Side-chain substitutions in a minibinder against a thioredoxin domain-containing protein

The site considered here asks a binder to cover exposed aromatic rings while also accommodating the charged groups beside them, which are costly to strip of water. It belongs to a thioredoxin domain-containing protein from Hypocreales, and comprises a short helix bearing a proline and a phenylalanine, with nearby loops that present a tryptophan, aspartates and an arginine.

Target sequence: MSVVDITSKAQFDKLVEDNPYVALQAHASWCGPCKAISPFFVKHADALTKPNAVAFARFDTDDVPDLAFELGVRSIPAFYFFEKGDKSGSLQGANPPALKKSVEELAAKATDAPAAGADAPADKAEDAPLKTDENF

Starting design, a 72-residue minibinder: PPPLDLPFDEEGFRALLREFERLLERPPGPEADERFRQLREIYFRMMDDMPEYREEGVRFYLEFIARWRAAR

Modelled complex:
């Protein structure tokens, strides 16, 4: 499963340190709307995760309340987006189209910010996206 | 169940913890689940408004959650 289950604030801090782009879901086991949106989040994680670049995680606010307080979680489900270690945005509620848009924009930034020095060897023509279906 | 109206001060915080403890004595079911959600909402609001109680509140909550899940 591509989604990392966060069980401590330290684990999450490490994930953000290791991945410049992170999408984080705040949830709880009793939350019906959280259960409804989670499969969409998992599908996005399966499609967009890139090791050491784009990570998808979730945490149960009852298990990691200190992380919830740090993020200012007031309602669940909620989604928080991190770019290069800093929170860059958030999304509240179980809204599949809004979630899709947000995670695709986040992941696109990882593609649009190539590493310094070399973004495309001489054989750029071979690097075509074969699968770009963004609708689930 | 009707919403709790607890003051956001030390007495209200102590009352909230007592309500969580009373909840553990109730049998599992929809009424207990609804009460849990009500107390949880107050807890998160109190910890936001009174950060001086967060350290104690987090320790209590983690212990409560472990017992709550074990009883279900």
């Amino acid at each position: 499963m591509s989604v990392v289950d966060i069980t401590s604030k330290a684990q999450f801090d490490k994930l953000v340190e290791d991945n410049p782009y992170v999408a984080l879901q705040a949830h709880a086991s009793w939350c019906g709307p959280c259960k409804a949106i989670s499969p969409f989040f998992v599908k996005h994680a399966d499609a967009l995760t890139k090791p050491n670049a784009v990570a998808f995680a979730r945490f149960d606010t009852d298990d990691v309340p200190d992380l919830a307080f740090e993020l200012g979680v007031r309602s669940i489900p909620a989604f928080y987006f991190f770019e290069k270690g800093d929170k860059s945005g958030s999304l509240q509620g179980a809204n599949p189209p809004a979630l899709k848009k947000s995670v695709e924009e986040l992941a696109a930034k990882a593609t649009d910010a190539p590493a310094a020095g070399a973004d495309a060897p001489a054989d750029k023509a071979e690097d075509a996206p074969l699968k770009t279906d963004e609708n689930f | 169940p009707p919403p709790l109206d607890l003051p956001f001060d030390e007495e209200g915080f102590r009352a909230l913890l007592r309500e969580f403890e009373r909840l553990l004595e109730r049998p599992p079911g929809p009424e207990a689940d609804e009460r849990f959600r009500q107390l949880r909402e107050i807890y998160f609001r109190m910890m936001d408004d009174m950060p001086e109680y967060r350290e104690e509140g987090v320790r209590f909550y983690l212990e409560f959650i472990a017992r709550w899940r074990a009883a279900r």

The binder meets the site with its second and third helices. Each step mutates the template, meaning the best design so far. Target residues are identified as such, and all others belong to the binder. Every structure, and every gain, loss or lack of change in binding, is a computational estimate and not a measurement.

Step 1 combines Arg37Met in helix 2 with Ile65Arg in helix 3. Arg37 lies against target Trp30, and Ile65 against target Asp62, both in loops. With these mutations in place, predicted binding is stronger than for the starting design, and the pair is carried forward. Met37 keeps the tryptophan contact and Arg65 adds a salt bridge to target Asp62, although Arg69 loses its bridge to target Asp60. A cation plausibly suits the carboxylate better than a hydrocarbon does, but this step cannot apportion the credit.

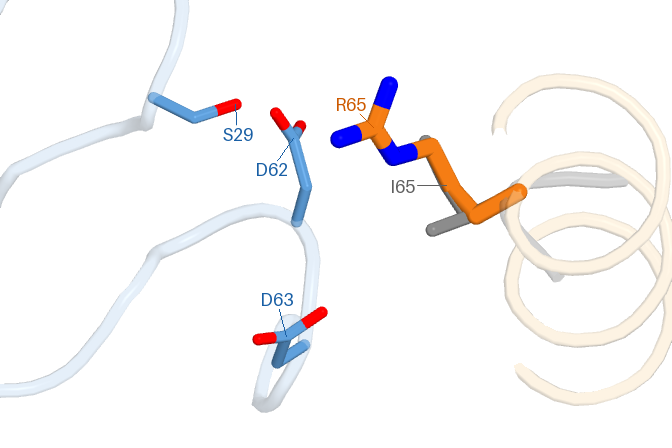
Ile65Arg near target Ser29, Asp62 and Asp63, with the old side chain in gray, the new one in orange and target residues in blue. These views use one predicted model apiece and draw its polar contacts as dashes; the text counts only contacts that most of the models share.

Step 2 makes Arg40Lys in helix 2, where the arginine rests on target Trp30, hydrogen-bonds to target Thr61 and pairs with target Asp62. Put simply, the mutation is predicted to make the binder stick far less tightly, and the template stands. The variant cannot be placed reliably. Since lysine keeps the charge, what matters is probably arginine's reach and its flat guanidinium group, which can engage several partners at once.

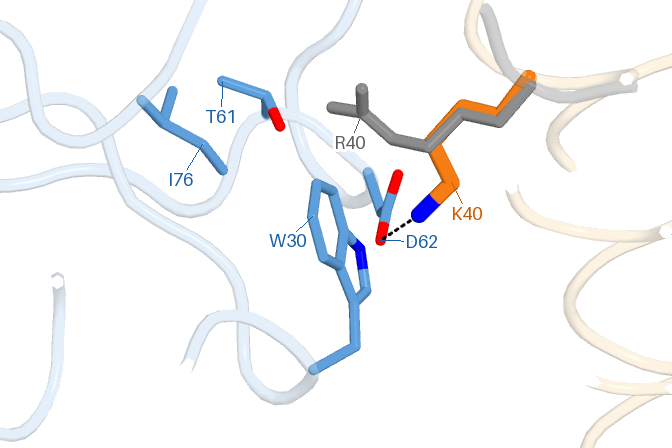
Arg40Lys with target Trp30, Thr61, Asp62 and Ile76.

Step 3 introduces Phe36Tyr in helix 2, at a ring that only grazes target Trp30 and Asp62. As long as it is included, the binder is expected to outbind the template, so the mutation is kept. Tyr36 makes just a glancing contact with target Asp62, which does not explain the gain, though a hydroxyl may suit the edge of an acidic patch.

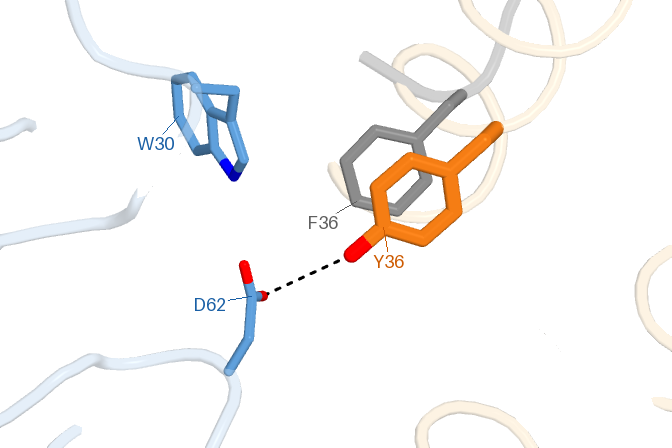
Phe36Tyr beside target Trp30 and Asp62.

Step 4 is the reversion Arg65Ile, replacing a side chain that lies against target Asp62. With isoleucine back in place, computed binding is far weaker than for the template, and Arg65 stays. No dependable binding geometry emerges. This step isolates position 65 and supports the inference that the acidic loop favors a positive neighbor.

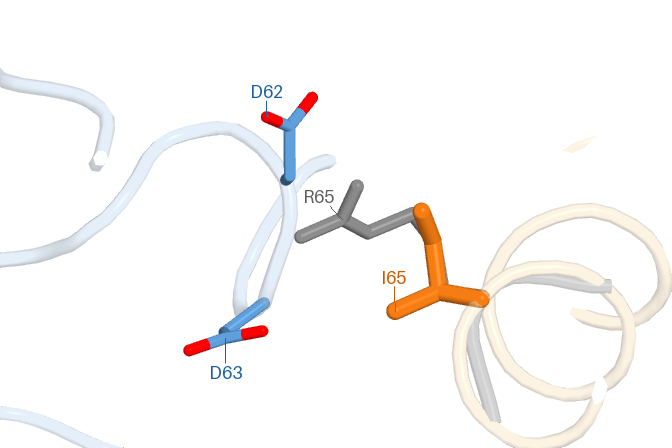
Arg65Ile near target Asp62 and Asp63, with the variant superimposed on the earlier design's pose.

Step 5 couples Arg65Ile with Asp48Arg in helix 2. Arg65 contacts target Asp62, while Asp48 forms a salt bridge with target Arg74. The pair makes the modelled binder hold far less tightly and is discarded. The bound arrangement is uncertain. Two facing arginines may repel, but Arg65Ile alone already causes a large loss, so the effect of Asp48Arg is unresolved.

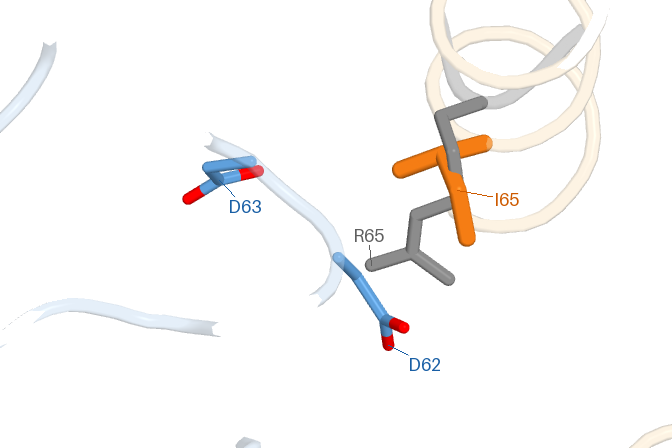
Arg65Ile, from the double mutant, with target Asp62 and Asp63.

Step 6 tests Tyr43Leu in helix 2, where the tyrosine leans on Phe69 of the target's helix. With this mutation included, the binder is predicted to underperform the template by a wide margin, and Tyr43 is retained. Leu43 has no consistent contact with the target, and the binder sits differently. The shorter side chain probably cannot replace the contact between rings.

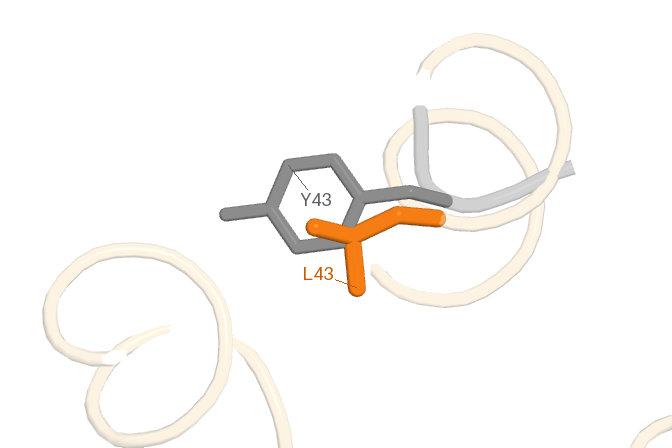
Tyr43Leu, with the old binder superimposed on the new pose and no target residue near enough to draw.

Step 7 makes Phe44Leu at the next position, whose ring contacts target Thr61 and Phe69. With leucine in place, predicted binding is much weaker than for the template, which is unchanged. The variant finds no well-defined placement. A broad, flat ring may be needed to fill the space between the target's loop and helix.

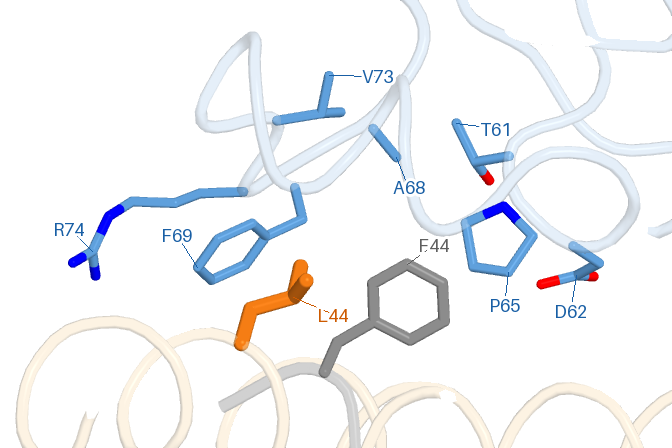
Phe44Leu among target residues including Thr61, Ala68, Phe69 and Val73.

Step 8 combines Arg54Leu and Leu62Pro in helix 3. Arg54 lies on target Phe69, and Leu62 on target Asp63 and Pro65. In short, the pair is computed to loosen binding greatly, and neither mutation is kept. The new contacts cannot be assigned. Proline lacks a backbone amide hydrogen and may distort the helix, though removing Arg54 could also contribute.

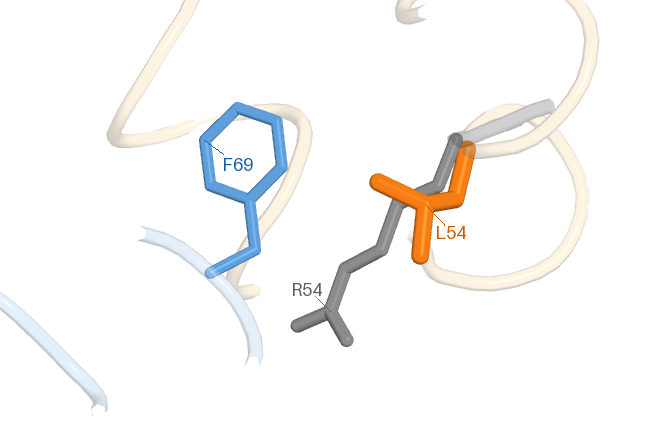
Arg54Leu beside target Phe69, with the variant overlaid on the earlier design's pose.

Step 9 pairs Asp48Glu with Tyr61Thr. Asp48 bridges to target Arg74, while Tyr61, in helix 3, hydrogen-bonds to target Asp62 and covers target Pro65. A binder carrying both is expected to fall far short of the template, and it is set aside. Its position on the target is unclear. Threonine is probably too short to do the tyrosine's work, whereas glutamate at least preserves the charge, but the two effects are not separated.

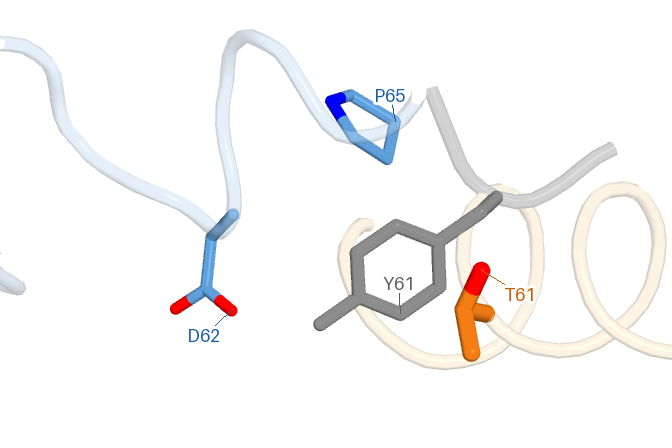
Tyr61Thr with target Asp62 and Pro65.

Step 10 introduces Met47Tyr in helix 2, at another side chain touching target Phe69. With tyrosine in place, modelled binding is far weaker than for the template, so Met47 remains. No trustworthy complex results. A flexible methionine may fit the crowded surroundings of the target's ring where a rigid, bulkier group cannot.

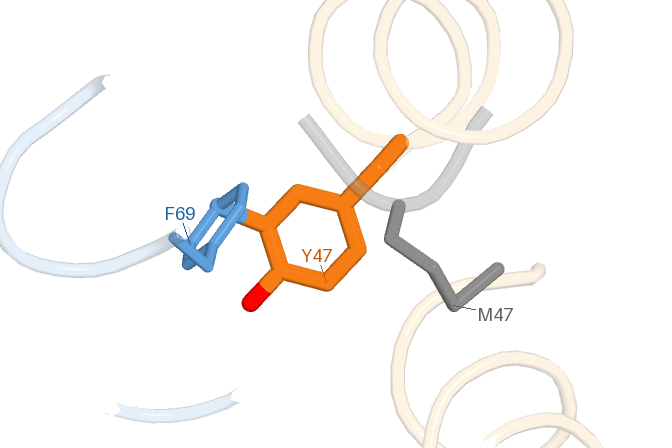
Met47Tyr next to target Phe69.

Step 11 makes Met37Phe and Arg54Ala, at residues that contact target Trp30 and Phe69, respectively. Together they are predicted to make the binder stick much less tightly, and both are dropped. Without a reliable structure, the cause could be crowding at the tryptophan, lost coverage of the target's phenylalanine, or both.

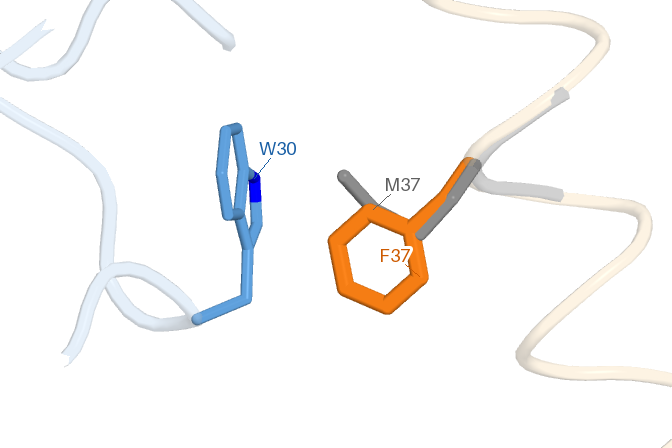
Met37Phe beside target Trp30, with the variant superimposed on the earlier design's pose.

Step 12 tests Leu62Trp, where the leucine sits against target Asp63 and Pro65. As long as tryptophan is present, the binder is expected to underperform the template substantially, and Leu62 is retained. The variant has no settled binding mode, perhaps because the indole is too large for this space.

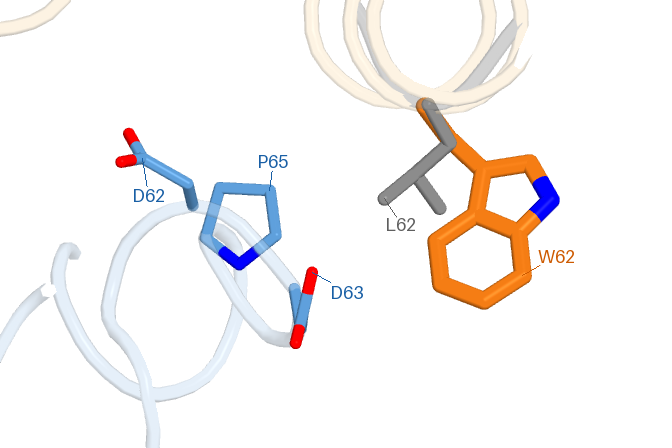
Leu62Trp near target Asp62, Asp63 and Pro65, with the variant overlaid on the earlier design's pose.

Step 13 makes Asp48Ile, replacing the salt-bridge partner of target Arg74. With isoleucine in place, predicted binding is stronger than for the template, and this variant succeeds it. Ile48 nestles against target Phe69, Gly72 and Arg74, and the neighboring Asp49 takes over the salt bridge. Arg40 no longer packs closely against target Asp62, although their charges still pair. The likely benefit is added nonpolar contact that does not leave the target's arginine uncompensated.

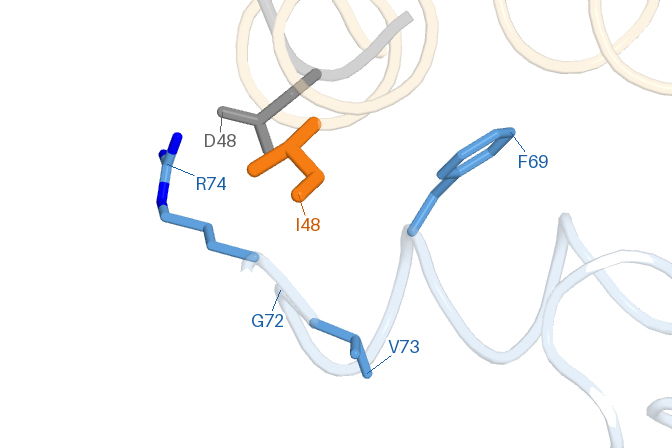
Asp48Ile with target Phe69, Gly72, Val73 and Arg74.

Step 14 combines Met37Ile and Phe44Ile. Met37 touches target Trp30, and Phe44 touches target Thr61 and Phe69. Put plainly, the computed grip on the target becomes far looser, and the template stands. No credible placement is found. The loss agrees with step 7 in suggesting that an aliphatic chain cannot replace Phe44, though Met37Ile may share the responsibility.

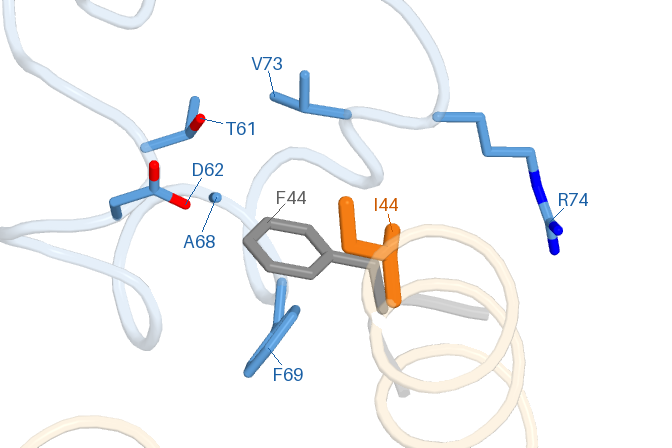
Phe44Ile among target residues including Thr61, Ala68, Phe69 and Val73.

Step 15 pairs Arg54Trp with Arg65Asn. Arg54 rests on target Phe69, and Arg65 forms a salt bridge with target Asp62. With both included, the binder is predicted to lag far behind the template, and neither is adopted. Trp54 contacts target Phe69 and Glu70, and Phe44 now reaches target Ala68. However, Asn65 only brushes target Asp62, and Tyr36 loses a hydrogen bond that it makes to that aspartate in the current template. These polar losses probably outweigh the added packing, although the tryptophan may carry its own cost.

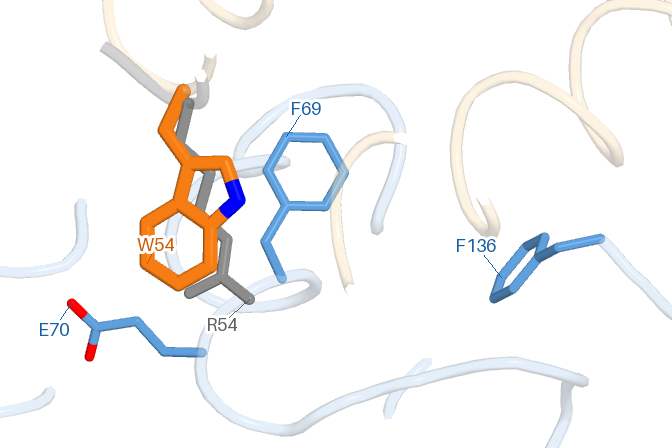
Arg54Trp with target Phe69, Glu70 and Phe136.

Step 16 introduces Phe13Tyr in helix 1, at a residue with no persistent target contact. With tyrosine in place, predicted binding is about the same as for the template, which is retained. Tyr13 likewise makes no lasting contact, presumably explaining the neutral result.

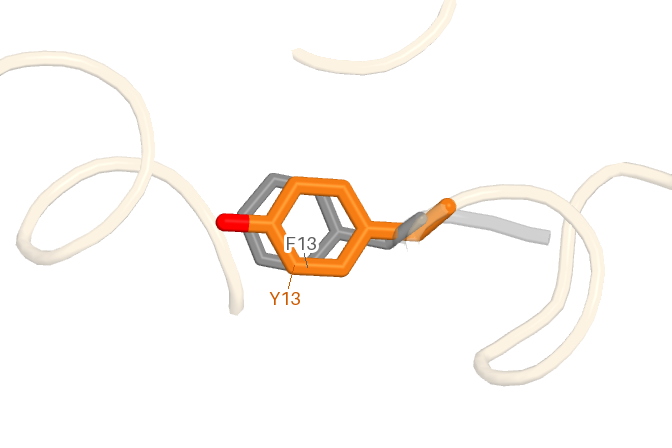
Phe13Tyr, with no target residue close enough to be shown.

The best design overall comes from step 13 and carries Phe36Tyr, Arg37Met, Asp48Ile and Ile65Arg. Its interface is modelled with confidence, and its predicted binding is far stronger than that of the starting design.

Final sequence: PPPLDLPFDEEGFRALLREFERLLERPPGPEADERYMQLREIYFRMMIDMPEYREEGVRFYLEFRARWRAAR

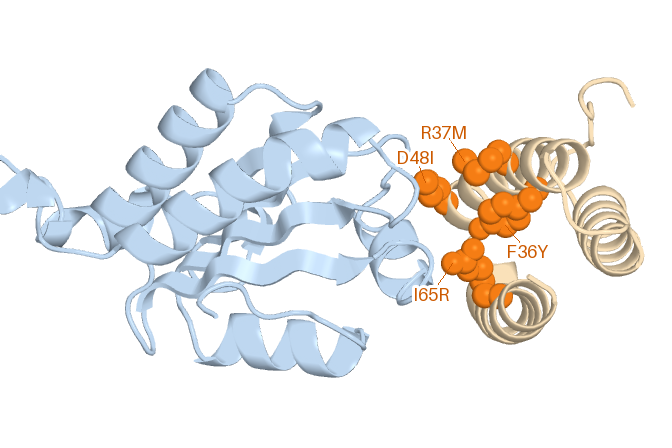
The whole final complex, with the target in pale blue, the binder in pale orange and side chains that differ from the start as orange spheres.

The predictions favor a binder that surrounds target Asp62 with long cations and hydrogen-bond donors: arginine at positions 40 and 65 and tyrosine at 36 and 61, with Arg69 pairing with target Asp63 nearby. Around target Phe69 they favor aromatic rings at 43 and 44, flexible methionine at 47 and isoleucine at 48, with Asp49 balancing target Arg74. Met37 covers target Trp30, Val58 and Leu62 cover target Pro65, and Arg54 flanks target Phe69, although positions 37, 54 and 61 are changed only in combination and 49, 58 and 69 not at all. The predictions disfavor lysine at 40, shorter neutral residues at 65, aliphatic replacements for the rings at 43 and 44, and bulky aromatics at 47 and 62.